# Tuning a minibinder against CopC

The target was the copper resistance protein CopC from an unclassified gammaproteobacterium, and the sequence used may represent just one domain of it. The site lay along strands and loops rich in aromatic residues, prolines and lysines, with a helix alongside. The binder was an 87-residue miniprotein.

Target sequence: MKTNISKLTGFVLVMAALLAAPTDRAKAAELSAPMIYVDAPVSDAPVNSPVQVTLHFEAPNGSEIDVASFQVLYRFGIFKKDITKQILRFVTLTSTGLTGSTPPDLPPGLHTLIIRIRDTQHRLGEQILSLRVDR

Starting binder: SGFDNFAEWNDQDEDQDKDVYADENAPIPVLRRSRRQLRREVRRYRRMARRHGLSPRERRWYRYAKKKARRAERILRRAERRAAAAA

Structure prediction before any mutation:
Amino acid sequence: MKTNISKLTGFVLVMAALLAAPTDRAKAAELSAPMIYVDAPVSDAPVNSPVQVTLHFEAPNGSEIDVASFQVLYRFGIFKKDITKQILRFVTLTSTGLTGSTPPDLPPGLHTLIIRIRDTQHRLGEQILSLRVDR
Amino acid sequence: SGFDNFAEWNDQDEDQDKDVYADENAPIPVLRRSRRQLRREVRRYRRMARRHGLSPRERRWYRYAKKKARRAERILRRAERRAAAAA
């Protein structure tokens, strides 16, 4: 009887550990497209150029980020310009994310970027980054 | 010349207009707001020019801002003409 109680306690701990760790499976199962997260800049406060930018990507379970699909559109009013080639000169891009900075002499004002990435199943992830530049 | 490839990612000349896409079919209120936003940008450069002058790069940005504002005006006027003709 005493030994059986110890074995039951060990069983419960294993079951509790399994119940306490389902989060990663649930998160991965819920992604329906690649995600883009803006790690920097972290506030809406005005910034000075050059602006340090850090992004990270997350692909749905069973797929990977297609780095070659990376795209950046600069939006101004009803216009959009593809500036991907210009951006790639200033940043390091990998399947996990992007680090780098803007050019050092951006015009003052609001700059709005549409950032796009696809996964290996060609699903589109999109994020909007707005930078308020003072000088 | 060809050494401005390190220019700002917002620095554009006329040779790169083919990379610029416009939502010309946006509703007229959206086109009017876009024109207003672009005209404010032009006024911002005019103030900079009066207060401090413009560097050569800032002068290129100013020319481009004026070009965008003129293009937005043309798009809006075409949309207004189409709406008037359909009525």

Every structure and binding effect described here was computed, not measured. A script chose the mutations, and each round was compared with the working design, the best one so far.

In the starting model, binder Trp9 rested among target residues including Ile83, Ile87 and Pro103. Binder Tyr21 and Asp23 made backbone hydrogen bonds with target Lys80 and Ile78, while the binder's second and third helices gathered around the target loop from Phe76 to Phe79.

## Round 1: Ser34→Met + Arg57→Lys

With Ser34→Met + Arg57→Lys, the binder came out far behind in the prediction. Ser34, in the second helix, had touched target Gly77 and Ile78 and hydrogen-bonded to the Ile78 backbone. Arg57, in the third, had formed a salt bridge with target Asp105. The variant could not be placed reliably, and this round could not separate the two mutations.

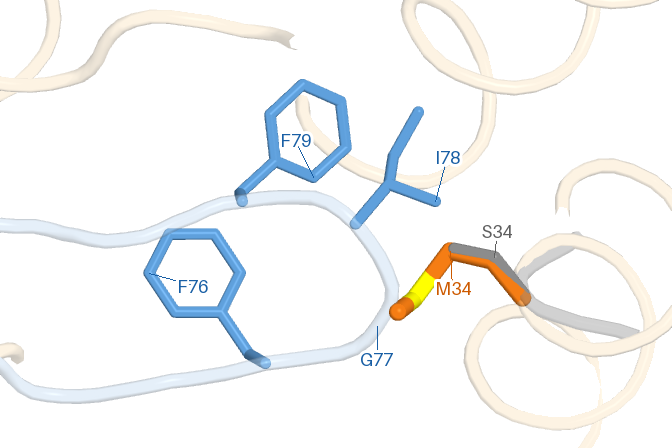
Ser34→Met overlaid on the earlier pose beside target Phe76 to Phe79, with the old side chain gray, the new one orange and the target blue. In every panel, a dashed line is a polar contact in that particular model; the text counts only contacts that most of the models share.

## Round 2: Gln16→His + Val20→Thr

Gln16→His + Val20→Thr left predicted binding about level. His16, in a loop, lacked the glutamine's hydrogen bond to target Lys81, and Thr20, on the binder's strand, kept the valine's contact with target Phe79 but not with Lys81. A new backbone hydrogen bond between binder Asp19 and target Asp82 may have compensated. The starting design stayed.

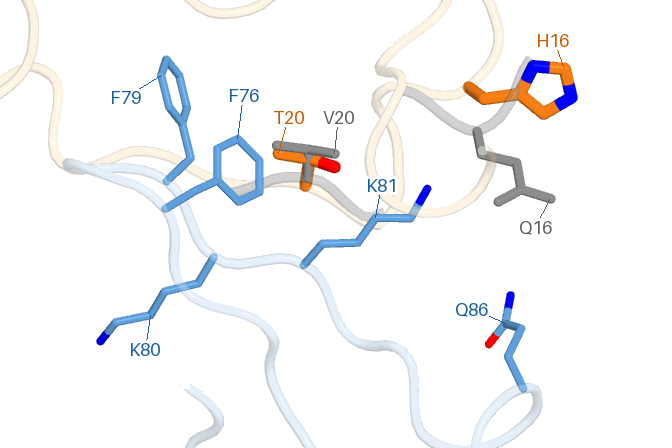
Gln16→His + Val20→Thr with target Phe76, Phe79, Lys80, Lys81 and Gln86.

## Round 3: Ser34→Met

Ser34→Met alone made a much poorer predicted binder, again without a dependable pose. This mutation was therefore enough to produce a setback like that of round 1. Methionine cannot replace serine's hydroxyl bond to the target Ile78 backbone, and its longer side chain may not have fitted this arrangement.

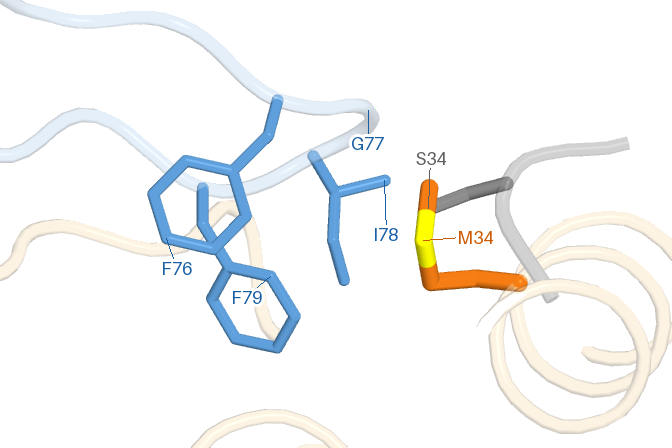
Ser34→Met beside target Phe76, Gly77, Ile78 and Phe79.

## Round 4: Ile75→Phe

After Ile75→Phe, the design was less likely to bind, by the model. The isoleucine, in the third helix, had nestled against target Ile78 and Phe79. Phenylalanine is also hydrophobic, but its broad ring may have been awkward there. With no trustworthy pose, that remained a guess.

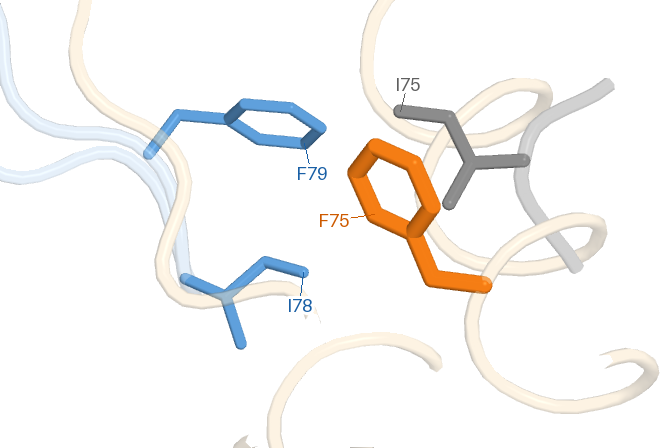
Ile75→Phe next to target Ile78 and Phe79.

## Round 5: Glu8→Tyr

Glu8→Tyr was predicted to stabilize the complex greatly, and it became the working design. The glutamate, in the first helix, had no consistent partner. Tyrosine lay against target Asp105, Leu106 and Pro107 and hydrogen-bonded to Asp105. Its chemistry plausibly suited this loop, offering a ring for the leucine and proline and a hydroxyl for the aspartate.

The pose also moved. Binder Phe3 reached target Phe76, and binder Asn5 met target His111 and bonded to the Leu110 backbone. Binder Ser34 left target Gly77, and binder Lys68 left Phe76.

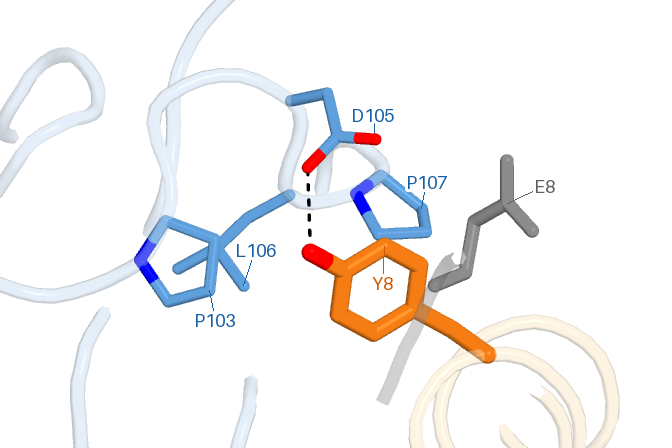
Glu8→Tyr with target Pro103, Asp105, Leu106 and Pro107, the old binder overlaid on the new pose.

## Round 6: Gly2→Glu

Gly2→Glu made no real difference to the prediction and was not kept. Near the start of the first helix, glutamate leaned on target Phe76, which glycine had only grazed. Meanwhile binder Gln12 lost touch with target Gln86, and binder Ser34 lost its hydrogen bond, perhaps cancelling any gain.

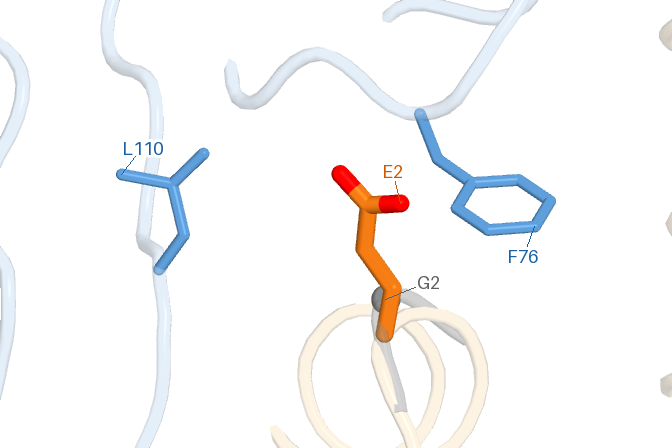
Gly2→Glu near target Phe76 and Leu110.

## Round 7: Phe3→Leu + Asp4→Glu

The pair Phe3→Leu + Asp4→Glu came out behind in the prediction. Leu3 still touched target Phe76, while Glu4 lost the aspartate's faint contact with target Pro107. Binder Phe6 picked up target Phe79 and Lys80, but the same Gln12 and Ser34 interactions disappeared as in round 6. Losing an aromatic pairing with Phe76 may have mattered, though neither mutation was tested alone.

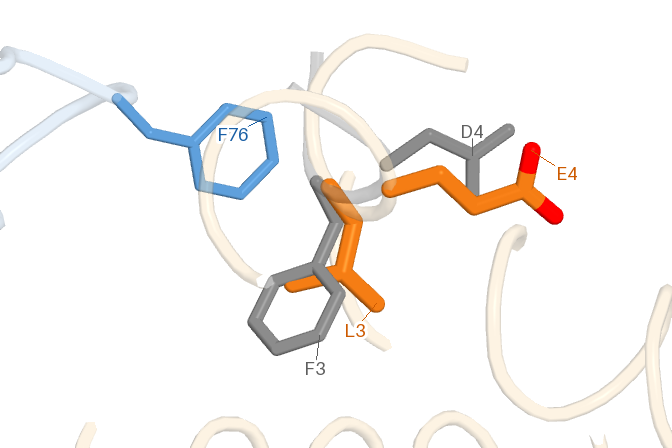
Phe3→Leu + Asp4→Glu with target Phe76.

## Round 8: Asn10→Tyr

Asn10→Tyr was neither a better nor a poorer predicted binder, so the asparagine stayed. Both side chains rested against target Lys81 from the first helix. An aromatic ring can pair well with lysine, but here it found no additional partner.

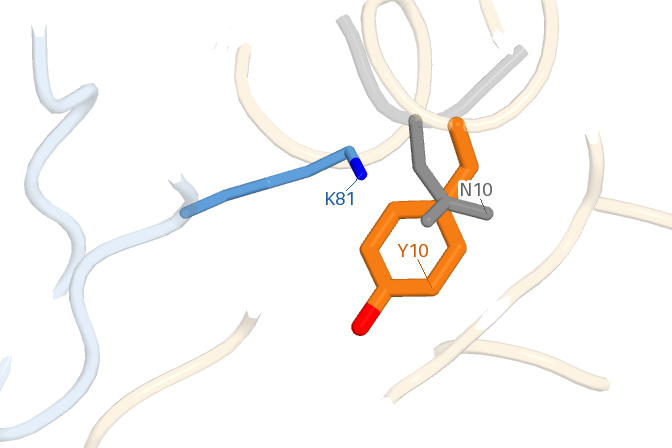
Asn10→Tyr beside target Lys81.

## Round 9: Ala72→Glu

By the model, Ala72→Glu was about as likely to bind as the working design, which stood. Alanine had touched target Phe79 from the third helix, and glutamate reached Ile78 as well. The position evidently tolerated a longer, acidic side chain without profiting from it.

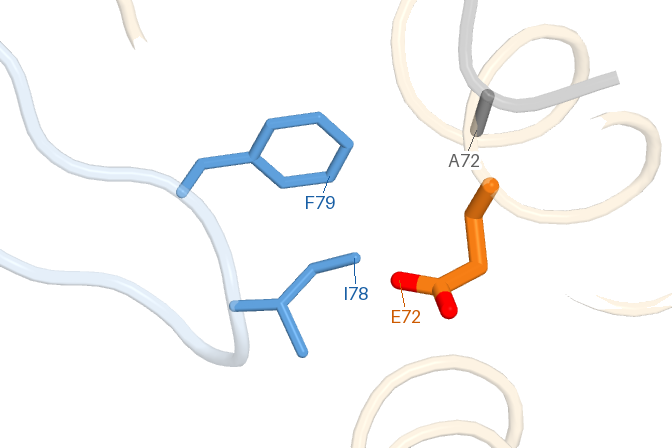
Ala72→Glu with target Ile78 and Phe79.

## Round 10: Ala72→Arg

Ala72→Arg was predicted to destabilize the complex severely. No reliable pose emerged to show what became of the contact with target Phe79. Since glutamate had been tolerated, arginine's positive charge or greater reach was the likelier problem, perhaps because target Lys80 and Lys81 follow that phenylalanine.

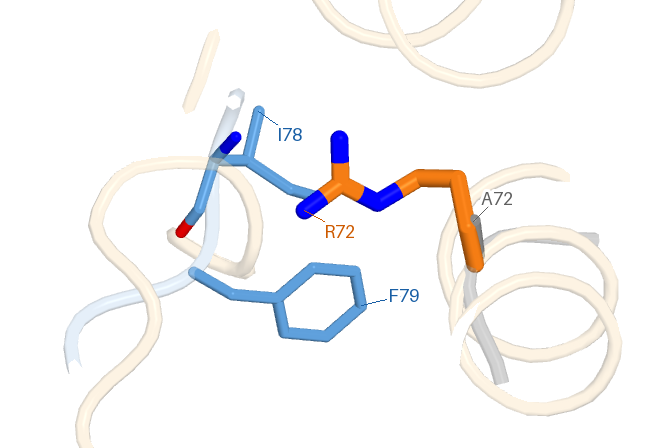
Ala72→Arg overlaid on the earlier pose near target Ile78 and Phe79.

## Round 11: Trp9→Asn

Trp9→Asn fell far behind in the prediction. From the first helix, tryptophan had covered target Tyr74, Ile83, Gln86, Ile87, Pro103 and Leu106, a largely hydrophobic patch. Small, polar asparagine held on to none of it. The binder shifted, its Phe3 and Asn5 contacts broke, and its Asp4 ended up near the like charge of target Asp105. The tryptophan appeared to be an anchor.

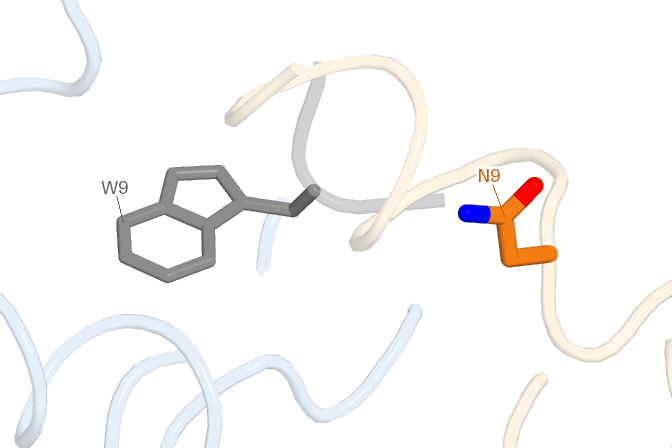
Trp9→Asn, the old binder overlaid on the new pose, with no target residue near enough to draw.

## Round 12: Asp4→Ser

Predicted binding was essentially unchanged by Asp4→Ser, and it was not adopted. Serine brushed target Pro107 as lightly as aspartate had, suggesting that this peripheral position did not need its charge.

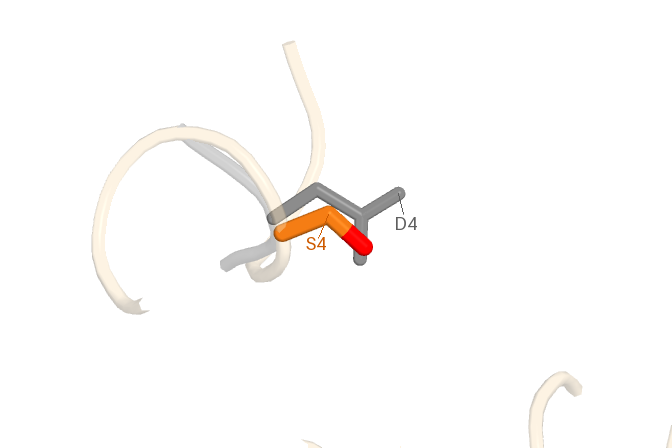
Asp4→Ser, with no target residue near enough to draw.

## Round 13: Gln12→Leu + Asp19→Asn

Gln12→Leu + Asp19→Asn gave a better predicted binder, and both were carried forward. Leu12, in the first helix, kept the contact with target Gln86. Asn19, in the loop, kept the backbone hydrogen bond with target Asp82, and binder Phe6 gained target Phe79. Removing a negative charge beside Asp82 may have helped, as may leucine's preference for helices, but the credit could not be divided.

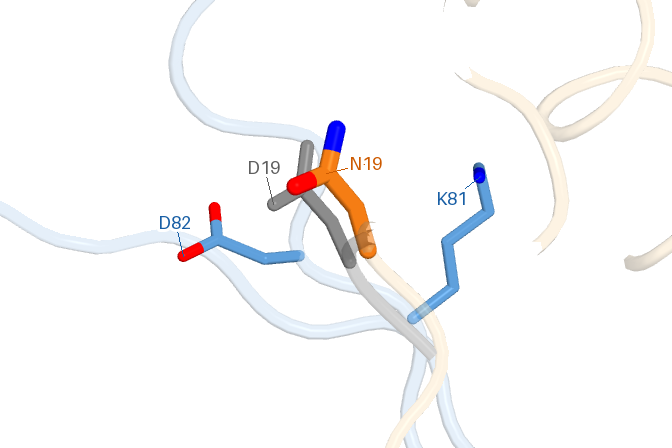
Asp19→Asn beside target Lys81 and Asp82.

## Round 14: Tyr8→Leu + Asn19→Thr

With Tyr8→Leu + Asn19→Thr, the design was far less likely to bind, by the model. Leu8 gave up the tyrosine's hold on target Asp105, Leu106 and Pro107 and merely skimmed Tyr74 and Ile83. The pose changed, and the binder's Phe3 and Asn5 contacts vanished. Thr19 kept the backbone bond to target Asp82 and added a hydrogen bond to Lys81, so suspicion fell mainly on position 8.

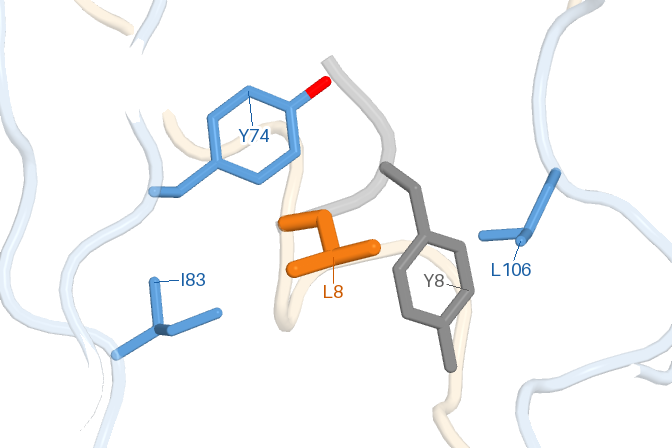
Tyr8→Leu with target Tyr74, Ile83 and Leu106, the old binder overlaid on the new pose.

## Round 15: Ser34→Met

Ser34→Met came out ahead in the prediction and joined the working design. Serine had touched and hydrogen-bonded to target Ile78, whereas methionine spread across Phe76, Gly77, Ile78 and Phe79. Its flexible, nonpolar chain seemed to suit that greasy loop, even though binder Phe6, Leu38 and Ala72 loosened from Phe79.

The same mutation had fared very badly in round 3. The binder now carried Tyr8, Leu12 and Asn19, and the repositioning that came with Tyr8 may have made room. A mutation's effect can depend on the rest of the design.

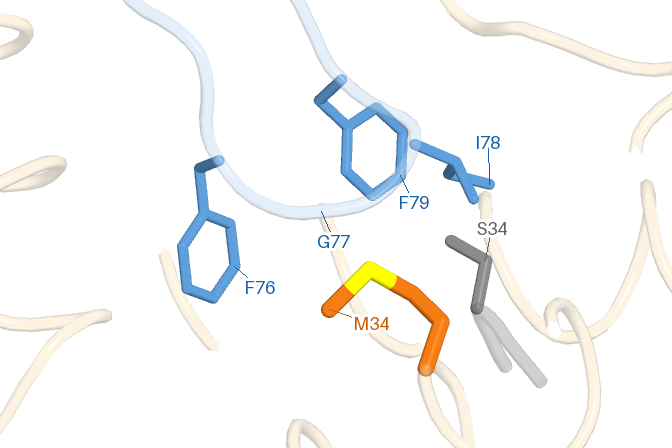
Ser34→Met with target Phe76, Gly77, Ile78 and Phe79.

## Round 16: Tyr8→Leu

On its own, Tyr8→Leu was predicted to destabilize the complex sharply. Tyrosine had covered target Pro103, Asp105, Leu106 and Pro107 and bonded to Asp105, but leucine found no lasting contact. As the binder moved, its Asn5, Trp9 and Asn10 lost hydrogen bonds to target Leu110, His111 and Lys81, respectively. This supported the reading of round 14 and suggested that hydrophobicity alone could not replace the ring and hydroxyl.

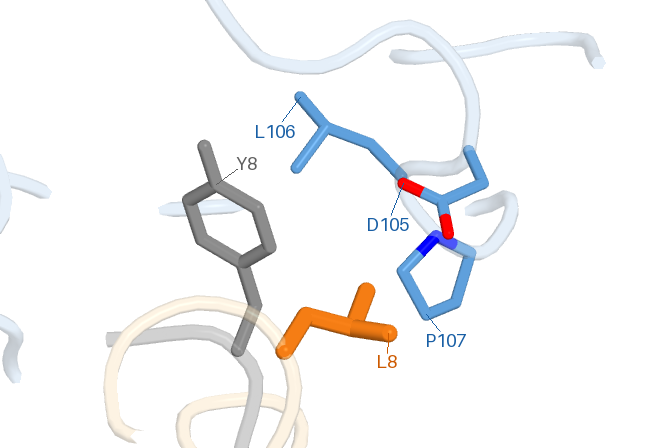
Tyr8→Leu with target Asp105, Leu106 and Pro107, the old binder overlaid on the new pose.

## Round 17: Ala72→Lys

Ala72→Lys produced a far poorer predicted binder. Alanine by now only grazed target Phe79, and lysine made no stable contact. Farther away, binder Asn19 lost its backbone bond to target Asp82, and binder Val20 left Phe79 and Lys81. With arginine also disfavored and glutamate tolerated, positive charge looked like the common problem, although the contacts showed no direct repulsion.

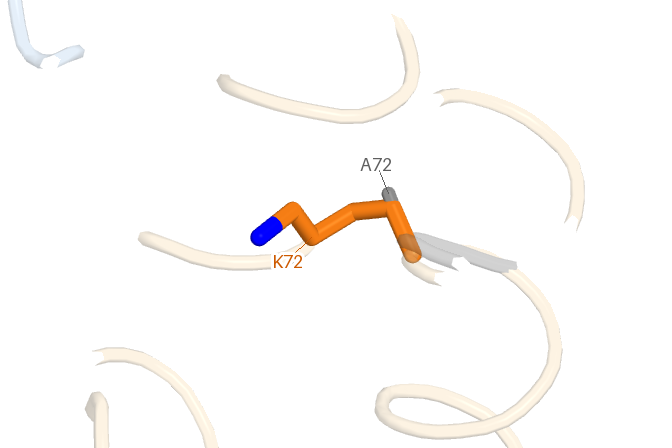
Ala72→Lys, the old binder overlaid on the new pose, with no target residue near enough to draw.

## Round 18: Asp13→Asn

Asp13→Asn left the design less likely to bind, by the model. The aspartate, just past the first helix, had formed a salt bridge with target Lys81 and a hydrogen bond with Gln86. Asparagine kept the latter and added one to the target Asp82 backbone, but could not make the salt bridge. Charge at this position seemed to matter, even though binder Asp15 stepped in to pair with Lys81.

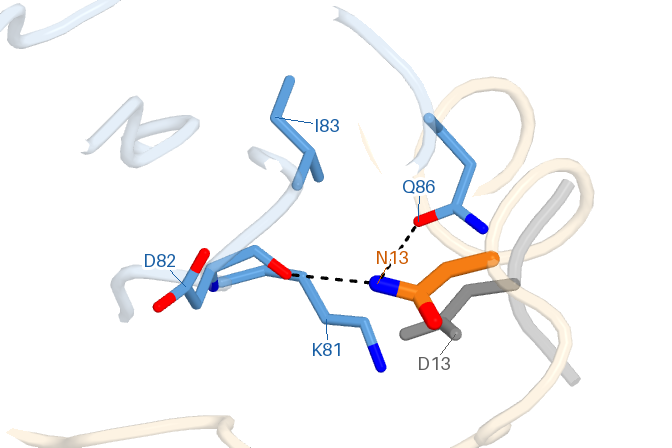
Asp13→Asn among target Lys81, Asp82, Ile83 and Gln86.

## The final design: Glu8→Tyr + Gln12→Leu + Asp19→Asn + Ser34→Met

The best design was the one from round 15. It came out far ahead of the start in the prediction, with a confidently modelled interface.

Final binder: SGFDNFAYWNDLDEDQDKNVYADENAPIPVLRRMRRQLRREVRRYRRMARRHGLSPRERRWYRYAKKKARRAERILRRAERRAAAAA

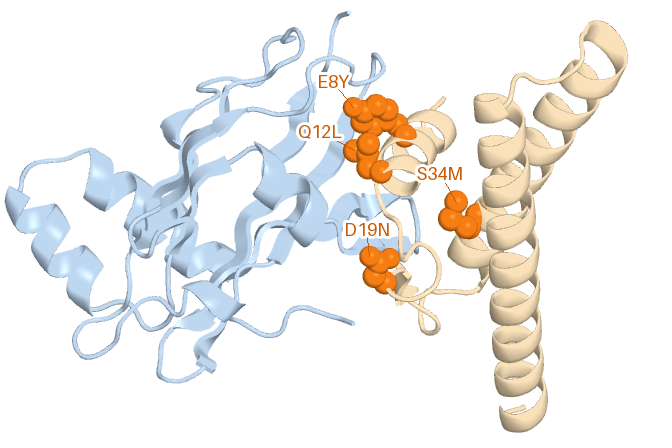
The final complex, with the target pale blue, the binder pale orange and the side chains that differ from the start as orange spheres.

## What CopC wants from a binder

The predictions favored aromatic anchors on the binder's first helix: tyrosine at position 8 for target Asp105 and its neighboring leucine and prolines, and tryptophan at 9 for target Tyr74, Ile83, Ile87 and Leu106. They also favored an acidic residue at 13, facing target Lys81. Leu12 and Asn19 helped as a pair, and the favored pose retained backbone bonds from binder Asn19, Tyr21 and Asp23 to target Asp82, Lys80 and Ile78.

Around the target's Phe76 to Phe79 loop, the model preferred isoleucine to phenylalanine at binder position 75, and methionine at 34 only once the earlier gains were in place. Positions 2, 4 and 10 tolerated the single mutations tried. The changes to avoid, by these predictions, were shrinking either anchor, neutralizing Asp13 and putting arginine or lysine at 72.